The target is a cold-shock protein from a Phycisphaerae bacterium.

Target sequence: MPLGTITRFFKKQGYGYITPDGNDGDYVVVLDEVVSDRLVEFGEGVRVQFEEGDDAMGLRASNVVVLEMPETGLLP

Starting nanobody (numbered sequentially, not by an antibody scheme): QVQLVESGGRLVQTGGSLRLSCAASGDDFTIIAVGWFRQAPGKEREFVAAIAWEIPHTYYADSVAGRFTISRDNAKNTVALQMNSLKPEDTAIYYCAAEVLGASGTVALYWGQGTQVTVSS

Folding the sequences together gives this model.
């Protein structure tokens, strides 16, 4: 399962985009495909693991899991 | 509930140009993407082009890349397909389709009724 970052998130609409590591295009993610606990923050900059998929009109992500991120904001 | 209405299909000569339009209307829907598909007699419906609703991403089938351009006008809730350098093999019924995120969080695909494009040799 590839890793990626939420690069756009449209809160009112309930969907966004994952940019995978390695830059193989952007995947649409809908909130219903996010399997992480609702207490976990979800939005731009969030790191995720996901299953790759596609549909009639493009790349889609499923089984999206939010990865733990340091709250300190330390860069690698 | 989204309704899609296509327009612009007609007879054109080989090498000609044609612009199709798709108008989306309805209440309480979120459009993720709008696209065009086509179906020629005796063939399966095939993808032509799609455009994301909120970001500037476009996708094209290899058979139309460089000849067709998809665009959207968010103020008018319309999507257009500019078709240039038309060939007889582009003859088909062209369908507008929309991916819509419903209130339940599921994605559904909605189709228009189709518009006929005929390219004469």
């Amino acid at each position: 399962m590839p890793l990626g970052t939420i690069t756009r998130f449209f809160k009112k609409q309930g969907y966004g985009y994952i940019t995978p590591d390695g830059n193989d295009g952007d995947y649409v993610v809908v909130l219903d495909e996010v399997v992480s606990d609702r207490l976990v923050e979800f939005g731009e900059g969030v790191r995720v693991q996901f299953e790759e998929g596609d549909d009639a009109m493009g790349l889609r992500a499923s089984n999206v899991v939010v990865l733990e991120m340091p709250e300190t904001g330390l860069l690698p | 509930q989204v309704q899609l209405v296509e327009s612009g299909g007609r007879l054109v000569q080989t090498g000609g140009s044609l612009r199709l339009s798709c108008a989306a209307s309805g209440d309480d829907f979120t459009i993720i993407a709008v696209g065009w598909f086509r179906q020629a007699p005796g063939k399966e419906r095939e993808f032509v082009a799609a455009i994301a609703w909120e970001i500037p991403h476009t996708y094209y089938a290899d058979s139309v890349a460089g000849r067709f351009t998809i665009s959207r006008d968010n103020a008018k809730n319309t999507v257009a397909l500019q078709m240039n350098s038309l060939k007889p093999e582009d003859t088909a019924i062209y369908y507008c389709a929309a991916e819509v995120l419903g209130a339940s969080g599921t994605v559904a695909l909605y189709w228009g009724q189709g518009t006929q494009v005929t390219v004469s040799s």

All structures and effects on binding are computed predictions, not measurements.

Variant 1 introduces I32W in CDR1 and A98Y, L101S and G105Y in CDR3, and is expected to be a much weaker binder than the starting design, the initial reference. Originally, I32 and L101 both lie against target Y15, with I32 also reaching V28 and L101 reaching V30. Enlarging one and shrinking the other may spoil this hydrophobic fit, but no reliable pose is obtained.

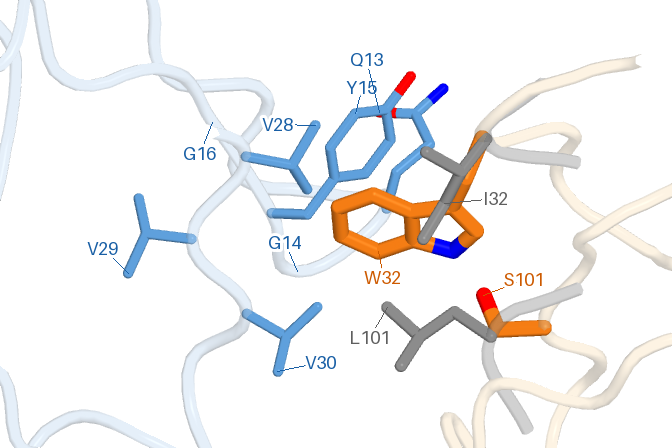
I32W and L101S are superposed near target Y15, V28 and V30, with old side chains gray, new ones orange and target residues blue. Here and below, any dashes link polar atoms that lie close in one sampled model; a bond that most other predictions lack is treated as absent in the text.

Variant 2, with D28T and I32L in CDR1 and G102L in CDR3, is expected to bind far more weakly. Binder D28 and G102 had no stable contacts, and leucine preserves the hydrophobicity of position 32. With the variant's placement uncertain, the contacts offer no explanation.

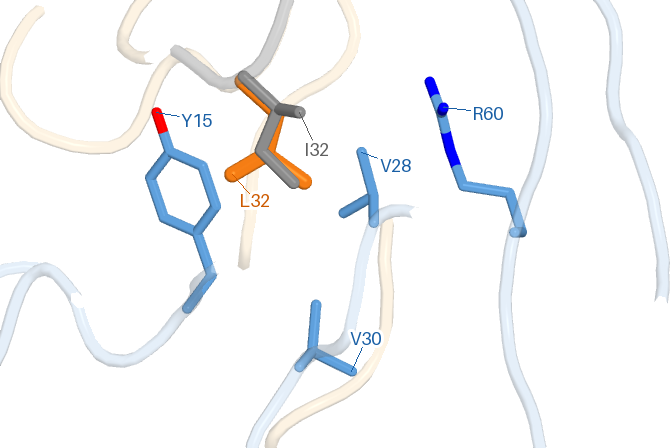
I32L is superposed near target Y15 and V28.

Variant 3 combines I32L, Y59T (CDR2), A97F and A98Y (both CDR3), and a weaker binder is expected. The last three positions only grazed target M57. Two aromatic rings may be hard to accommodate where alanines sat, although there is no dependable pose to check.

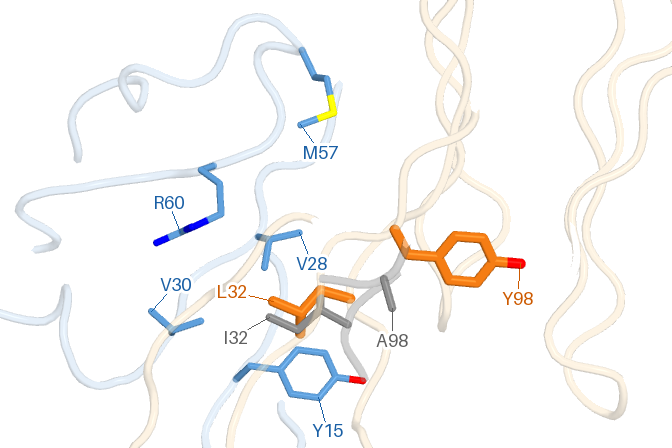
I32L and A98Y are shown with target Y15, V28 and M57.

Variant 4 carries A33G in CDR1 with H57R and Y59P in CDR2; it is expected to be a stronger binder and becomes the reference. Histidine 57 hydrogen-bonded to target D26 alone, whereas the longer arginine lies along D26, Y27 and L59 and hydrogen-bonds to Y27 and the backbones of D24 and G58. A cationic donor plausibly suits this acidic loop. Binder P59 meets target G58 and L59, while G33 remains marginal. No single mutation can be credited.

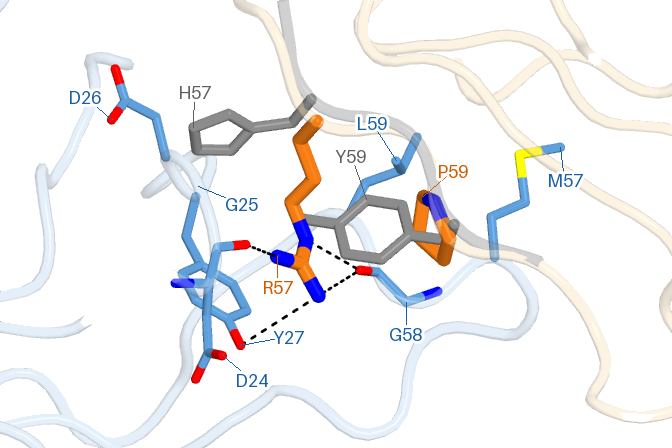
H57R and Y59P are shown with target D24, D26, Y27, G58 and L59.

Variant 5 (I32L, G33M, P59Y) is expected to be a weaker binder than this reference. Binder L32 gains target Y15 but loses R60, M33 reaches target V28, M57 and L59, and Y59 hydrogen-bonds to the target D26 backbone. However, binder F47 and A50 both lose target M57, which may offset these additions.

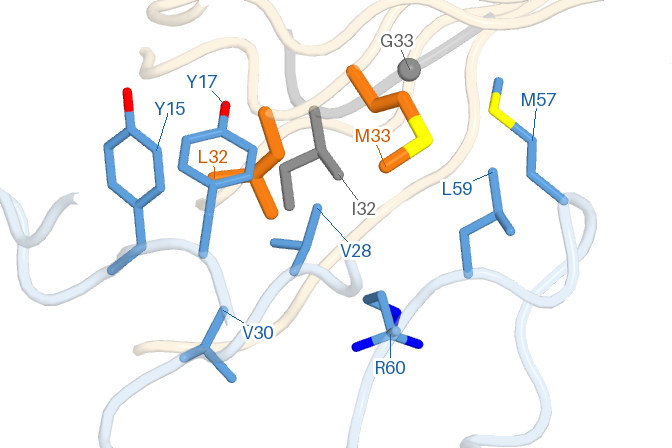
I32L and G33M are shown with target Y15, V28, M57 and L59.

For variant 6, which adds A50W, P56K and R57L in CDR2 to I32Y, the expectation is a much weaker binder. Its pose is unresolved. Leucine cannot supply the side-chain hydrogen bonds of R57, and tryptophan may crowd the site where A50 met target M57 and L59.

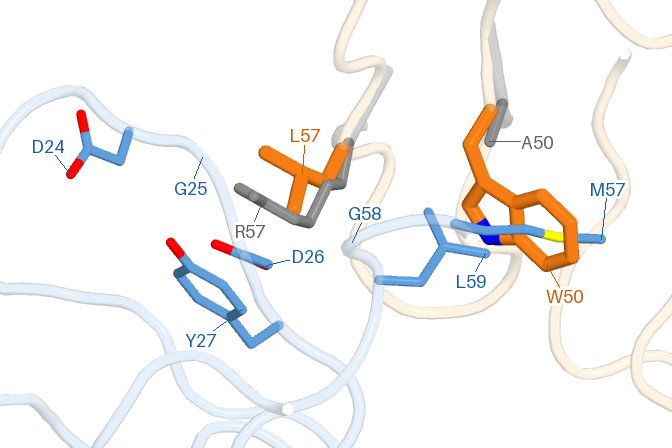
R57L and A50W are superposed near target D26, Y27, M57 and L59.

Variant 7 (A50N and I51L in CDR2, A97I in CDR3) is expected to be a far weaker binder, with no trustworthy placement. Asparagine brings a larger, polar group to the nonpolar contact with target M57 and L59, a possible penalty. Binder I51 and A97 were only peripheral.

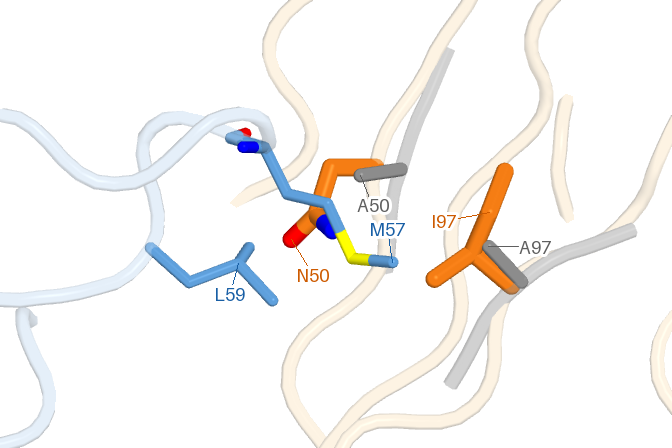
A50N and A97I are superposed near target M57 and L59.

With P56Y, R57E and the CDR3 mutation V107I, variant 8 is expected to bind much more weakly. No credible complex emerges, but glutamate would put negative charge beside target D24 and D26, suggesting repulsion. V107I enlarges a side chain that touched target V30 and R60.

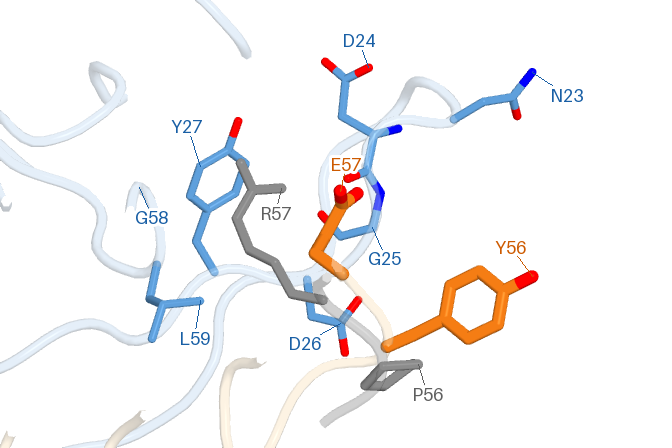
R57E and P56Y are superposed near target D24, G25 and D26.

Variant 9 pairs I55L and R57V in CDR2 with A98R and L101Q in CDR3, and is expected to be a much weaker binder. Its orientation is uncertain. Valine forfeits the arginine's hydrogen bonds, glutamine makes the contact with target Y15 polar, and leucine reshapes the contact with target Y17; any could contribute.

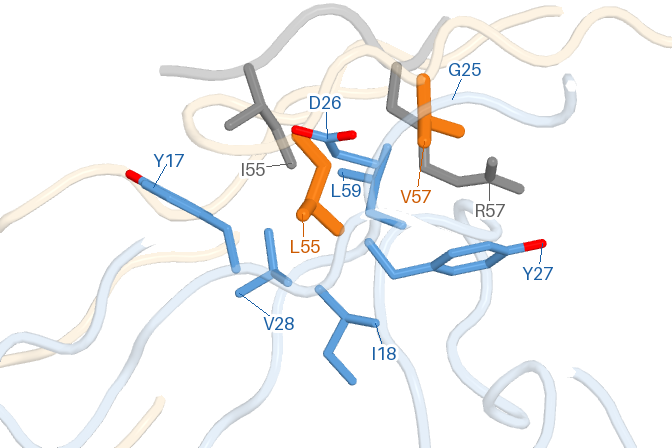
R57V and I55L are superposed near target Y17, D26 and Y27.

Variant 10 makes G35S in CDR1, I51V in CDR2 and E99N in CDR3, giving what is expected to be a weaker binder. Binder E99 formed a salt bridge with target R60 while sitting close to the like-charged D55. In a shifted pose, N99 instead touches target V28 and hydrogen-bonds to the L59 backbone, which S35 approaches by contacting the same residue. Giving up the salt bridge without a replacement may be costly.

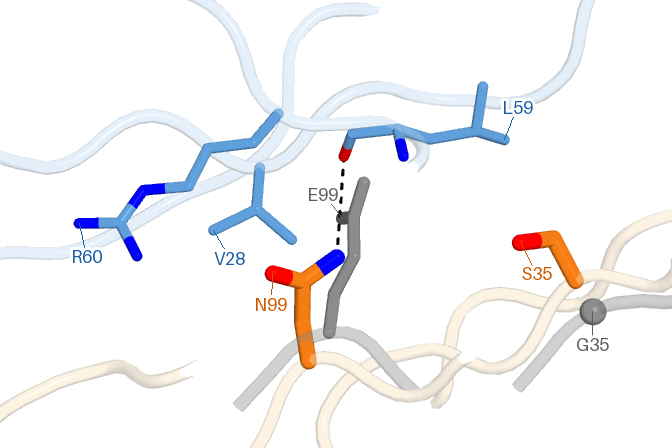
E99N and G35S are shown with target V28, L59 and R60.

Variant 11 contains G33M, P56G, E99Q and, in CDR3, L109D. It is expected to be a stronger binder and is adopted as the reference. The pose shifts, and binder M33 now spans target Y17, D26, Y27 and V28, while G56 has no stable contact. Neutral Q99 rests against target V28 and M57, and D109 takes over the salt bridge with target R60, along with the unfavorable proximity to D55. Relocating that charge may distinguish this variant from variant 10, though the mutations are not separated.

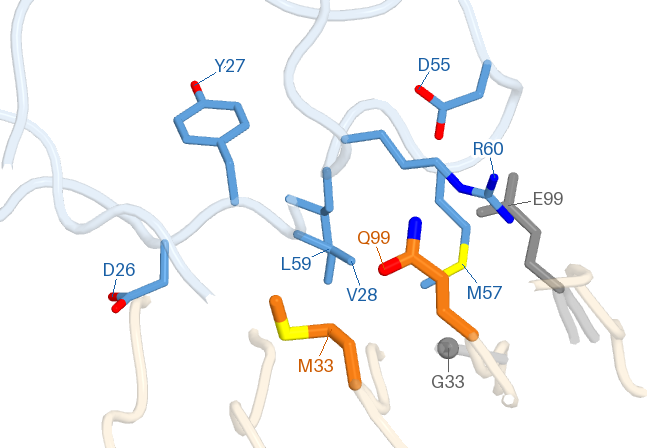
E99Q and G33M are shown with target D26, Y27, V28 and M57.

Variant 12 (A50L, P59N, V107Y) is expected to be a weaker binder. Binder L50 presses closer to target L59, and N59 adds target D24. Y107 reaches target Y15 and hydrogen-bonds to the Q13 and G14 backbones, but abandons the contact and backbone hydrogen bond that valine made with target R60, possibly a poor exchange.

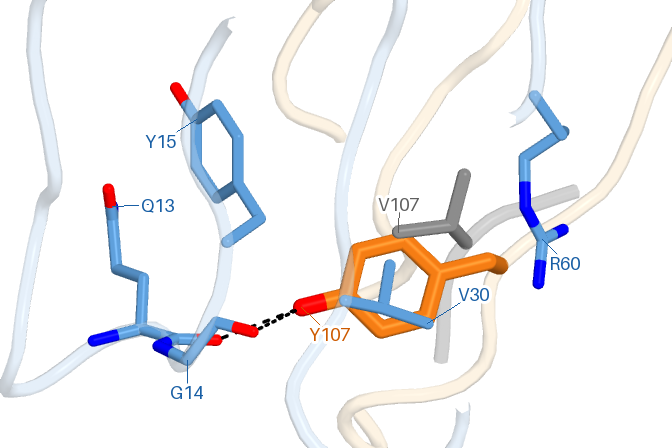
V107Y is shown with target Q13, G14, Y15, V30 and R60.

The mutations A50V, I55E, A97R and L101F make variant 13 a much weaker binder, as predicted. No pose is secure. Binder I55 lay against target R8 and Y17, and A97 against target M57, so charges at these positions may disrupt nonpolar packing, even though glutamate could in principle pair with R8.

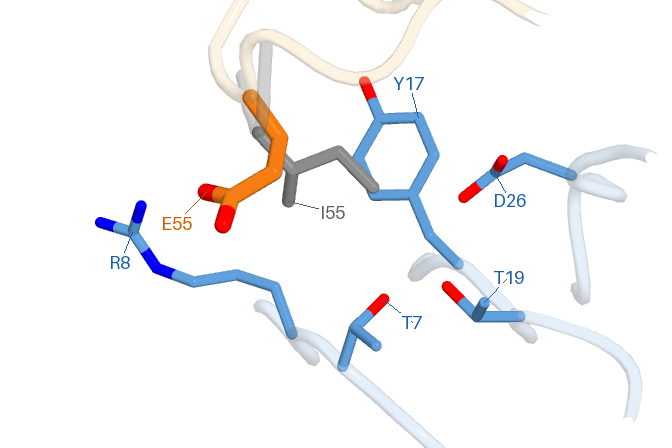
I55E is superposed near target R8, Y17 and D26.

Variant 14 alters CDR3 through A98R, Q99L and D109N, and is expected to be a far weaker binder. It removes the acidic partner of target R60 and adds a positive charge. Poorer charge complementarity is plausible, but the complex is too uncertain to confirm it.

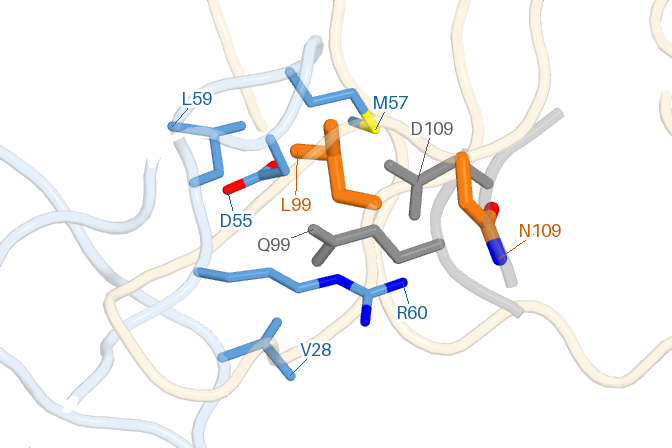
Q99L and D109N are superposed near target V28, D55, M57 and R60.

Variant 15 brings together I32A, A50L and E54R (CDR2), and a much weaker binder is expected, without a well-defined pose. Alanine would shrink the hydrophobic contact with target Y15, Y17 and V28. Binder E54 lay against target F10 and Y17, and arginine there might be repelled by target R8.

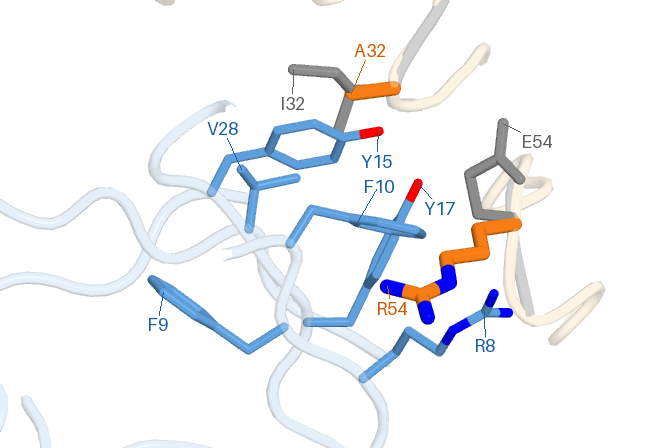
E54R and I32A are superposed near target R8, F10, Y15 and Y17.

Variant 16, with I32L, A52L (CDR2) and P59Y, is expected to be a stronger binder and becomes the reference. Alanine 52 touched only target Y17, whereas leucine also reaches D26 and L59. Binder Y59 adds target L59 and a hydrogen bond to the D26 backbone, while L32 keeps target Y15 and V28 but loses Y17. L32, M33 and Y59 also occurred together in variant 5, so their value appears to depend on context, perhaps on L52 or the other mutations from variant 11.

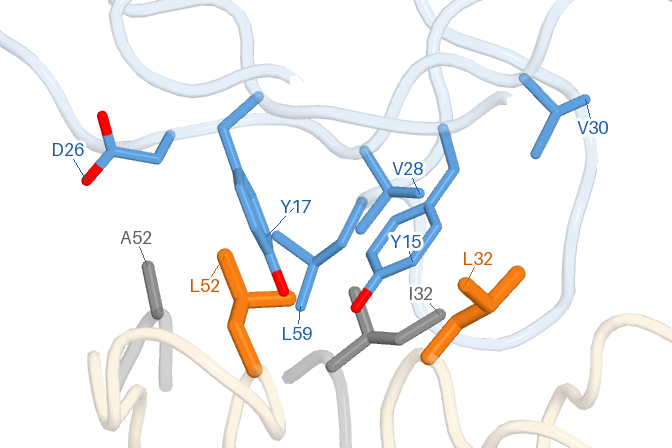
I32L and A52L are shown with target Y15, Y17, D26, V28 and L59.

Variant 16 is the best design overall. It retains I32L, A33M, A52L, P56G, H57R, E99Q and L109D, with Y59 restored. It is expected to be a much stronger binder than the starting design, with moderate confidence in the modelled interface.

Final sequence: QVQLVESGGRLVQTGGSLRLSCAASGDDFTILMVGWFRQAPGKEREFVAAILWEIGRTYYADSVAGRFTISRDNAKNTVALQMNSLKPEDTAIYYCAAQVLGASGTVADYWGQGTQVTVSS

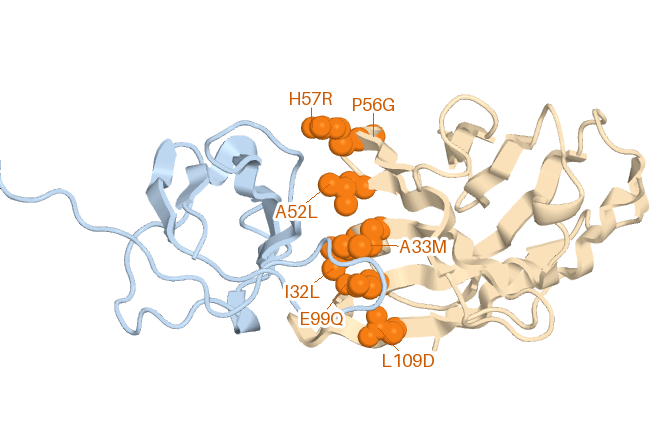
The final complex is shown with the target pale blue, the binder pale orange and side chains differing from the start as orange spheres.

The predictions favor hydrophobic coverage of the target's exposed strands: binder L32 and L101 at target Y15, L52 and I55 at Y17, and V107 at V30. Binder M33 bridges target V28, M57 and L59, with framework F37 also meeting M57. The polar edges favor arginine at binder position 57, finally salt-bridged to target D26, and tyrosine at 59, bonded to that residue's backbone. Glutamine at 99 hydrogen-bonds to both target D55 and R60; D109 accompanies it, although its salt bridge is not among the final principal contacts.

The predictions disfavor replacing binder R57 or L101, enlarging A50, A97 or A98, and placing an aromatic residue or alanine at position 32. Each of these was tested only alongside other mutations, so the individual penalties remain inferences.